Engineer: The binder covers a surface of strands, neighboring helices and loops on an antibiotic biosynthesis monooxygenase from Streptomycetaceae.

The target sequence is: MIAFVNRFQVTGSCQEFEEAFDRTSAFFAAQPGFLRHRLLHHINDPELYVNVADWEDEDSFRRALAQPEFAEHRTALRALSSSDPNLYTPMLERVAR

The starting minibinder, 89 residues long, is: PTPREERQRREILRRVKRHKNILRQLYRDVRAGRLNFSPAQQAAVHAGLEALDRVHFQALFEPEAVDFDAMGREVAALEAQVDALDRAA

A model of the two together, with the target as the first chain:
């Protein structure tokens, strides 16, 4: 399992960013190896978001990124925001009893 | 990728992240009213972020398709533009 974490600073319209992200996440949800995601909105700064996504492995994530359809989603998000993508290996997970 | 290319990739990623952080701070300072940038300077901040975001994504996720010597030259040019904006602040 690999975690993809992407921090966004929206430089355009936040409404347009959320709509473009919704279409992007729908695309990812259909790809082999996608497990889950959450797009988080900062509680104080309205232009700051973080997406946290879990994938089965890095190869499945990279194959999804390589799809021609993703290139259009990437272009749309890049026009509306600046991002800081990173990959992580999960180290600790706890579920409430 | 060769050991040399992997060192180049890591260096590029570090430089790109540093300069994206500078541009993001400039963007926030303009929005907060702490910094008065002209429309041309604001456009340069956005263009720099877009170019550095593209380089960041390519180096991180598509390293096999990258000419790291050419990318290093592109990053150096972007760094000079960012540093000039930062000095004007």
């Amino acid at each position: 399992m690999i975690a993809f974490v992407n921090r966004f600073q929206v430089t355009g319209s936040c409404q347009e960013f959320e709509e473009a992200f919704d279409r992007t996440s729908a695309f990812f949800a259909a790809q082999p190896g996608f497990l889950r995601h959450r797009l988080l909105h900062h509680i104080n700064d309205p232009e700051l978001y973080v997406n946290v996504a879990d994938w089965e492995d890095e190869d499945s994530f990279r194959r999804a990124l390589a799809q021609p359809e993703f290139a259009e989603h990437r272009t749309a998000l890049r026009a509306l925001s600046s991002s800081d993508p990173n990959l992580y290996t999960p180290m600790l997970e706890r579920v409430a009893r | 990728p060769t050991p040399r290319e992997e060192r180049q990739r890591r260096e590029i990623l570090r430089r790109v992240k540093r300069h994206k952080n500078i541009l993001r701070q400039l963007y926030r300072d303009v929005r907060a009213g702490r910094l008065n940038f002209s429309p041309a300077q604001q456009a340069a901040v956005h263009a720099g972020l877009e170019a550095l975001d593209r380089v960041h994504f390519q180096a991180l996720f598509e390293p096999e398709a990258v000419d790291f010597d050419a990318m290093g030259r592109e990053v150096a040019a972007l760094e000079a533009q960012v540093d000039a904006l930062d000095r004007a602040a």

How do they meet?

Analyst: Binder helix 1 lies against target Gln9, Thr11 and Glu47. Helix 2 follows the target strand around Ser82 and Pro85 and reaches a hydrophobic patch bordered by arginines. All structures and binding outcomes here are computed, and none is measured. Each variant is compared with the template, the best design so far.

Engineer: What does R54E do in helix 2?

Analyst: Binder Arg54 only grazes target Arg78. With the mutation, predicted affinity rises, and this becomes the template. Glu54 forms salt bridges with target Arg74 and Arg78, so the likely gain is attraction where like charges would otherwise meet.

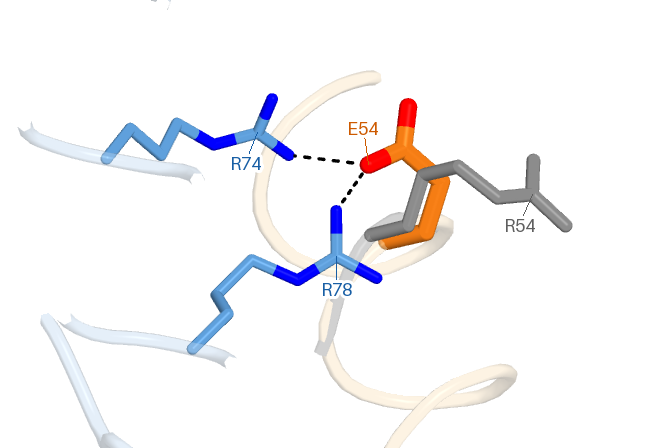
R54E beside target Arg74 and Arg78, with the old side chain gray, the new one orange and target residues blue. Throughout, dashed lines are the polar contacts of just the one model drawn; some don't hold up in repeat predictions, and the text doesn't count them.

Engineer: And D53P, next door?

Analyst: Binder Asp53 rests against target Ser82 and hydrogen-bonds to it. Predicted binding is much weaker, with no reliable placement of the binder. Proline cannot make that side-chain bond and probably distorts helix 2.

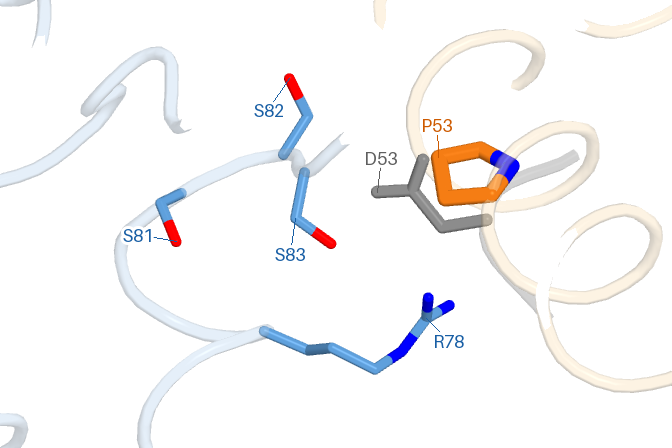
D53P near target Arg78, Ser81, Ser82 and Ser83.

Engineer: How about L49H/E50Q?

Analyst: In helix 2, Leu49 lies against target Ser82, while Glu50 brushes target Arg78. The variant is a poorer predicted binder. The replacements keep similar contacts, but binder Asp53 loses its hydrogen bond to target Ser82. That may be the cost, though neither mutation is isolated.

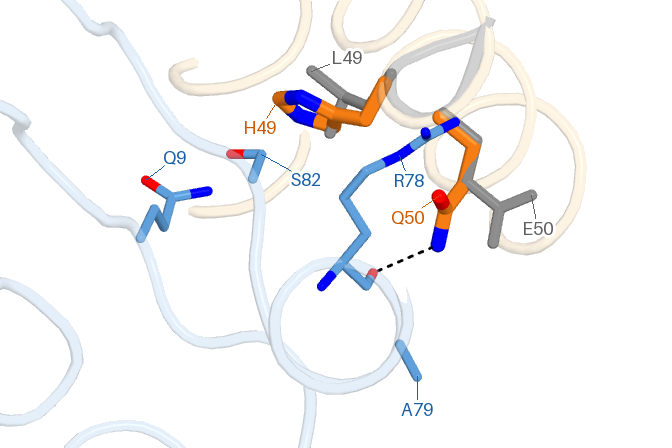
L49H/E50Q with target Gln9, Arg78, Ala79 and Ser82.

Engineer: What happens with F57Y?

Analyst: Binder Phe57 sits against Phe70 and Arg74 on a target helix. Predicted affinity is about unchanged, so the template keeps phenylalanine. Tyr57 touches the same residues, suggesting that the hydroxyl adds little to the ring.

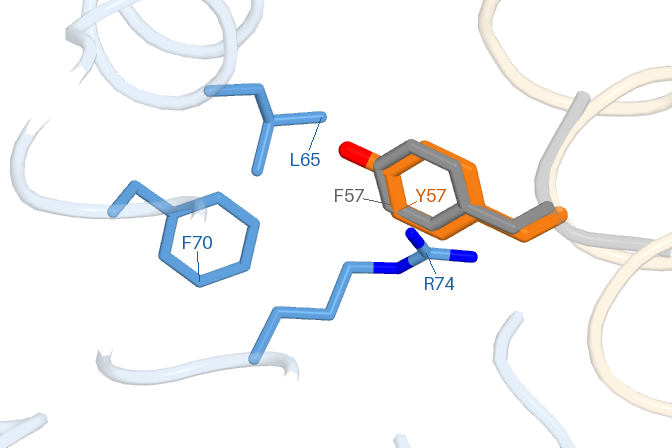
F57Y beside target Leu65, Phe70 and Arg74.

Engineer: What about N21I/F61Y, one mutation in each helix?

Analyst: Binder Asn21 scarcely reaches target Arg7. Binder Phe61 nestles among target Phe4, Phe61, Leu65, Pro85 and Leu87, its backbone hydrogen-bonded to target Arg62. The pair is strongly disfavored by the calculation, and no dependable complex emerges. Burying a hydroxyl in that greasy pocket could be costly, but Ile21 may contribute.

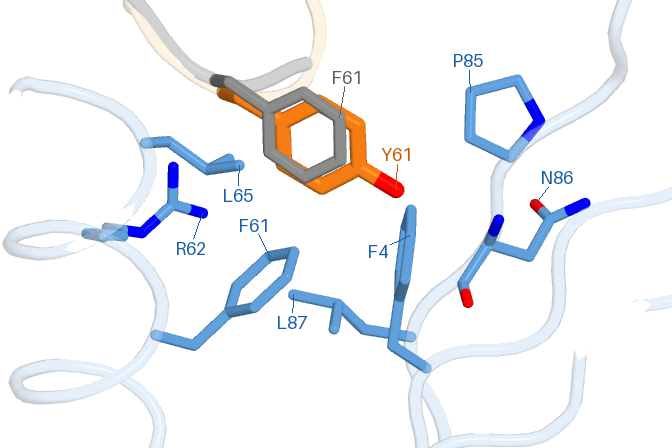
F61Y among target Phe4, Phe61, Leu65, Pro85 and Leu87.

Engineer: And E50W/D53Y?

Analyst: Binder Glu50 skims target Arg78, and binder Asp53 bonds to target Ser82. This is expected to be a much weaker binder. Its position is too uncertain to assign contacts, though two bulky rings might crowd the target strand.

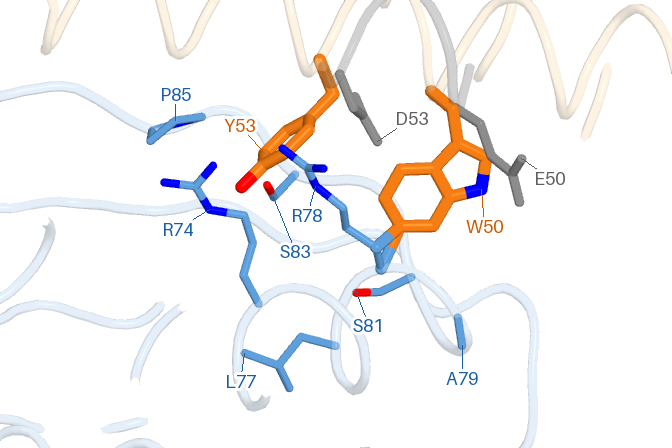
E50W/D53Y near target Arg74, Arg78, Ser81 and Ser83.

Engineer: What comes of D53E/F61E?

Analyst: These replace the binder's partner for target Ser82 and its ring in the hydrophobic pocket. Predicted affinity falls sharply, and the binding arrangement is unresolved. A buried charge at 61 is a plausible cause, and the longer side chain at 53 may also fit poorly.

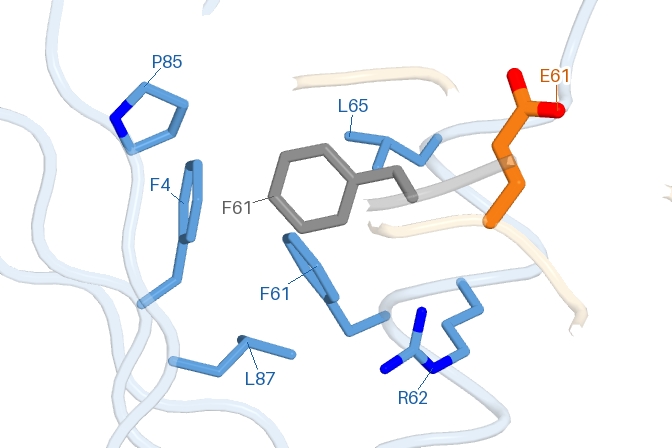
F61E among target Phe4, Phe61, Arg62, Leu65 and Leu87.

Engineer: How does R24L/L60K fare?

Analyst: Arg24 in helix 1 touches target Gln9 and bonds to the target Ser83 backbone, but sits near the like charge of target Arg7. Leu60 in helix 2 touches target Pro85. Predicted binding is much stronger, and both mutations enter the template. Leu24 keeps the Gln9 contact, while Lys60 hydrogen-bonds to target Asn86 and the Pro85 backbone. Binder Tyr27 also gains a bond to target Glu47. Reduced repulsion and new bonds may both help.

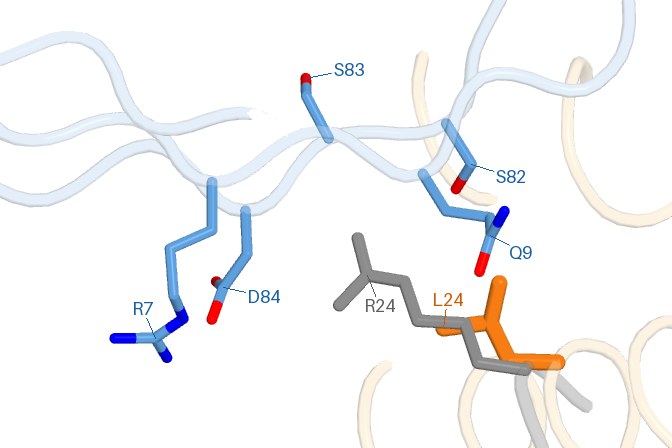
R24L with target Arg7, Gln9 and Ser83.

Engineer: Does reversing a charge with E50R matter?

Analyst: Binder Glu50 now lies against target Arg78. The calculation has no clear preference, so Glu50 stays. Arg50 makes the same contact, which suggests that charge matters little here.

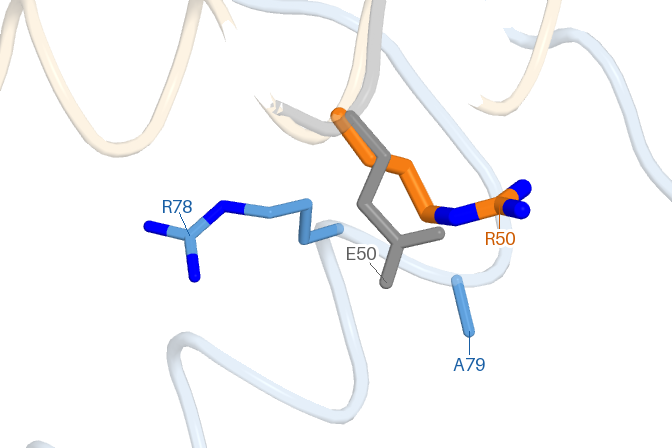
E50R beside target Arg78 and Ala79.

Engineer: What about H46A/K60D?

Analyst: His46 in helix 2 touches target Thr11, and binder Lys60 bonds to target Pro85 and Asn86. Predicted affinity falls. Ala46 has no lasting contact, and Asp60 makes only glancing ones. Either loss could matter, and an acid may be unwelcome near target Asp84.

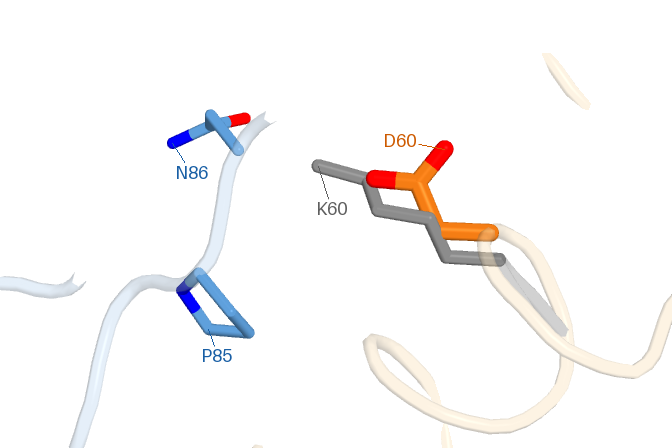
K60D beside target Pro85 and Asn86.

Engineer: And L49N by itself?

Analyst: Binder Leu49 leans on target Ser82. The mutation is disfavored by the calculation. Asn49 hydrogen-bonds to target Ser82 and the Ser81 backbone, while binder Asp53 leaves Ser82 for the target Ser83 backbone. As with histidine, a polar residue at 49 seems to disturb its neighbor's bond.

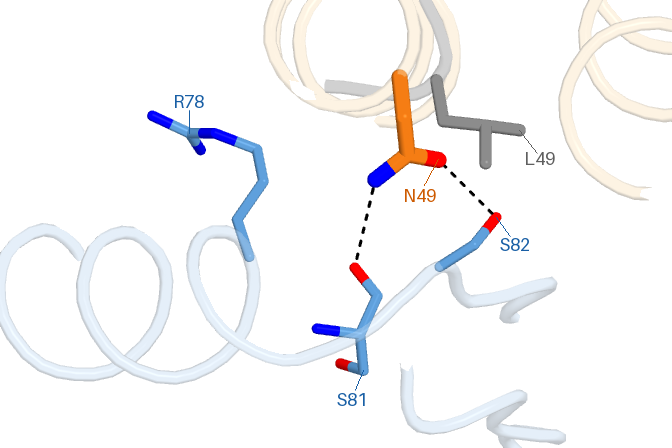
L49N with target Arg78, Ser81 and Ser82.

Engineer: What does L24D/F61L do?

Analyst: Binder Leu24 touches target Gln9, and binder Phe61 occupies the pocket. The variant is a far poorer predicted binder. Asp24 hardly reaches the target. Leu61 touches target Phe4, Pro85 and Leu87 but misses target Phe61 and Leu65. Looser packing at both sites is a likely explanation.

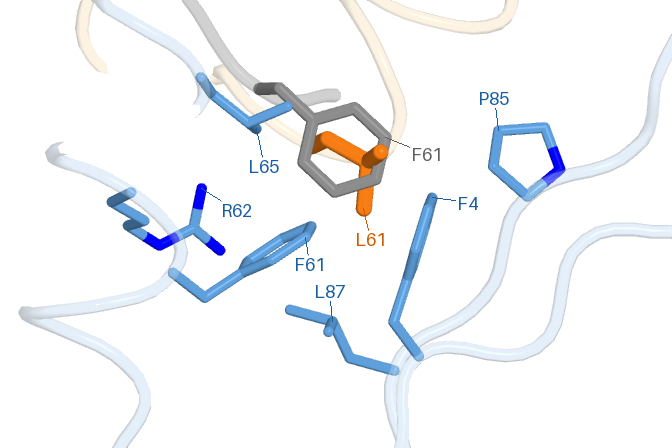
F61L among target Phe4, Phe61, Leu65, Pro85 and Leu87.

Engineer: How about R28A/R31A in helix 1?

Analyst: Binder Arg28 grazes target Gln9, while binder Arg31 forms salt bridges with Asp45 and Glu47 in a target loop. Predicted binding is far weaker. Neither alanine holds a contact, and binder Tyr27 loses its bond to target Glu47. The missing salt bridges are the likeliest cause, although the two mutations are not separated.

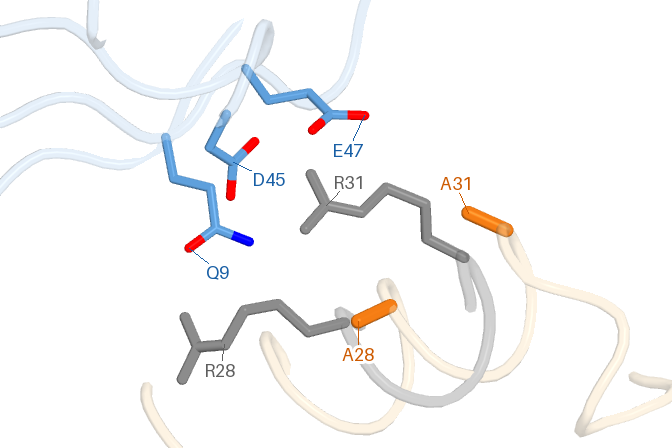
R28A/R31A with target Gln9, Asp45 and Glu47.

Engineer: And E50Q/D53T?

Analyst: Both binder residues touch target Arg78, and Asp53 also lies against target Ser82 and bonds to it. Predicted affinity falls steeply. Gln50 bonds to the target Arg78 backbone. Thr53 keeps the Ser82 bond but loses the packing there, and binder His56 parts from target Pro85. These modest shifts do not fully explain so large a drop.

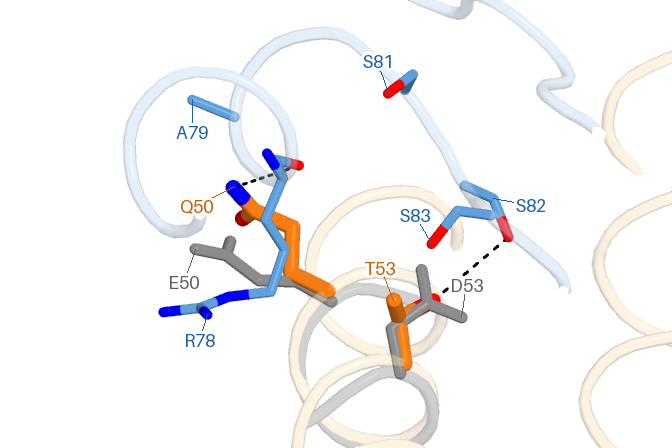
E50Q/D53T near target Arg78, Ser81 and Ser82.

Engineer: What happens with L24F/Y27K?

Analyst: Binder Leu24 touches target Gln9. Binder Tyr27 spans target Gln9 and Thr11, hydrogen-bonding to target Glu47 and the Val10 backbone. This is expected to be a far weaker binder. Phe24 touches target Gln9 and Ser82, but Lys27 retains only Thr11. Losing tyrosine's ring and bonds probably hurts, though Phe24 may share the blame.

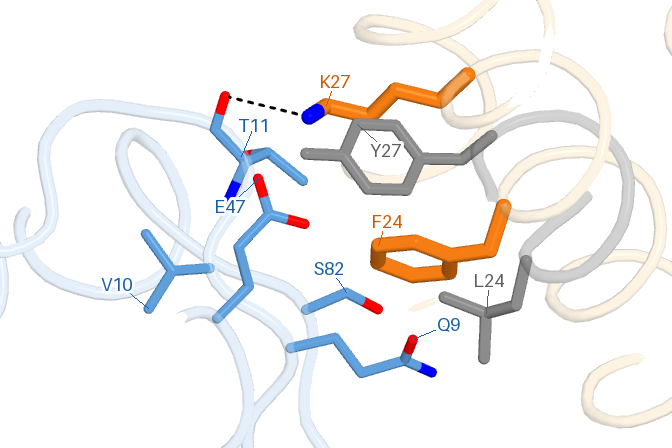
L24F/Y27K with target Gln9, Val10, Thr11, Glu47 and Ser82.

Engineer: What about H56Q/F61W?

Analyst: Binder His56 rests on target Pro85, beside the pocket holding binder Phe61. The pair is favored by the calculation and joins the template. Gln56 makes only light contact. Trp61 keeps the pocket contacts and backbone bond while also pressing against target Arg62, and binder Lys60 gains a salt bridge with target Asp84. The larger ring may fill the site better, but its share of the gain is unknown.

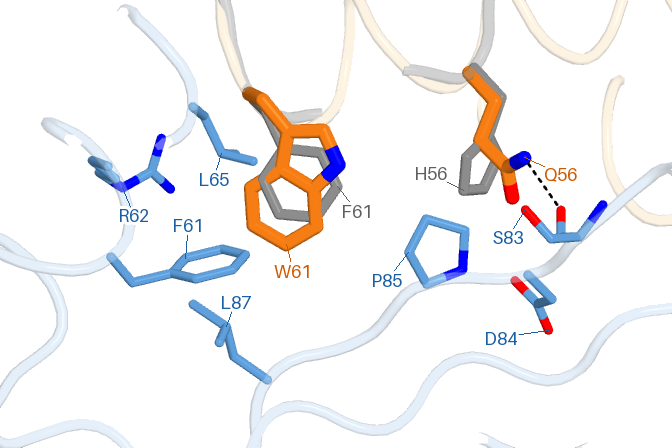
H56Q/F61W with target Phe61, Arg62, Leu65, Asp84, Pro85 and Leu87.

Engineer: How does Y27I/F57W compare?

Analyst: Binder Tyr27 engages target Gln9, Val10, Thr11 and Glu47, while binder Phe57 touches target Phe70 and Arg74. Predicted binding is weaker. Ile27 keeps only Thr11, whereas Trp57 adds target Leu65 and Pro85. The lost tyrosine bonds may outweigh the added packing, or tryptophan may itself be a poor fit.

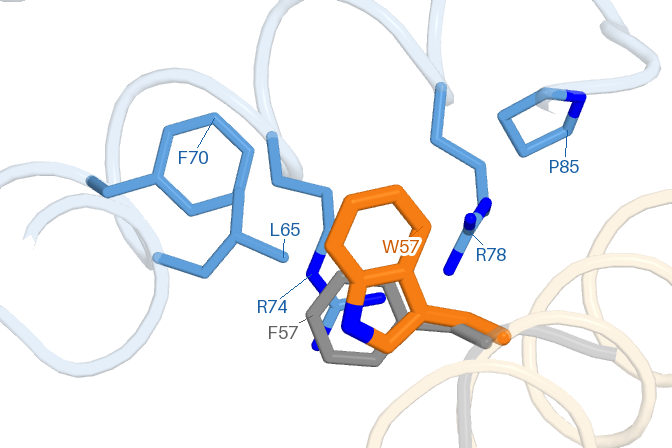
F57W among target Leu65, Phe70, Arg74 and Pro85.

Engineer: And K60Y?

Analyst: Binder Lys60 pairs with target Asp84 and bonds to target Asn86 and the Pro85 backbone. The variant is a much poorer predicted binder. Tyr60 lies against Pro85 and keeps that backbone bond, but loses the other two partners. This single mutation suggests that lysine's charged tip matters.

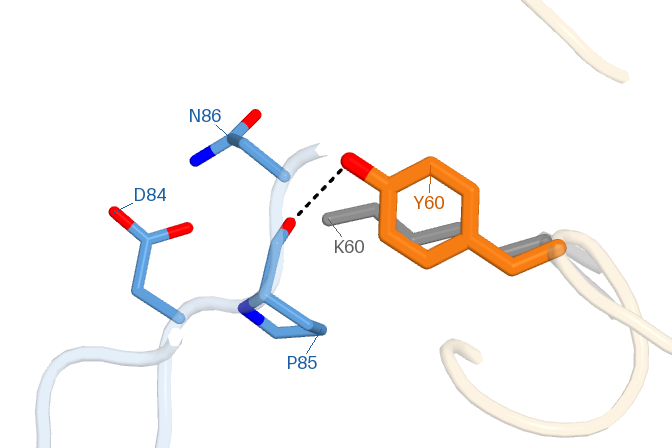
K60Y beside target Asp84, Pro85 and Asn86.

Engineer: Which design comes out best overall?

Analyst: The template carrying R24L/R54E/H56Q/L60K/F61W. It is expected to be a much stronger binder than the start, and its interface is predicted with confidence.

Its sequence is: PTPREERQRREILRRVKRHKNILLQLYRDVRAGRLNFSPAQQAAVHAGLEALDEVQFQAKWEPEAVDFDAMGREVAALEAQVDALDRAA

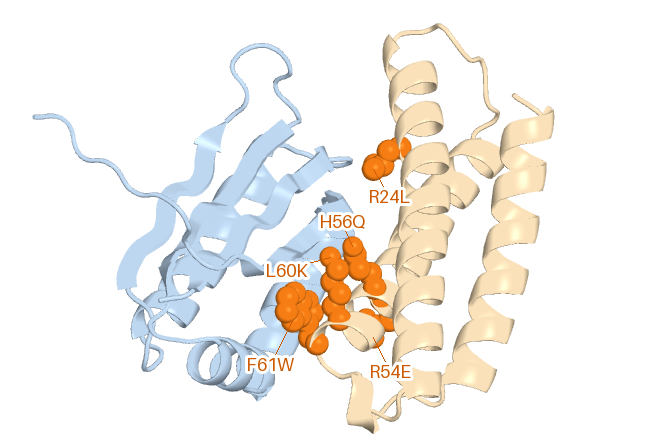
The final complex, with the target pale blue, the binder pale orange and side chains that differ from the start as orange spheres.

Engineer: So what does this target want from a binder?

Analyst: The predictions favor hydrophobic rings with complementary charges around them. On helix 2, that means tryptophan or phenylalanine at 61 for the pocket, and phenylalanine or tyrosine at 57. Binder Glu54 suits target Arg74, binder Lys60 suits target Asp84 and Asn86, and binder Asp53 and Leu49 together suit target Ser82. Position 50 accepts either charge.

On helix 1, they favor Tyr27 for packing and hydrogen bonds, Arg31 for target Asp45 and Glu47, and uncharged Leu24 against target Gln9. The evidence for those three and for position 61 comes from paired mutations, so it is less direct.

The predictions argue against proline at 53, and less directly against other replacements there. They also disfavor polar residues at 49, giving up the lysine at 60, and variants that put a smaller, charged or hydroxyl-bearing side chain at 61.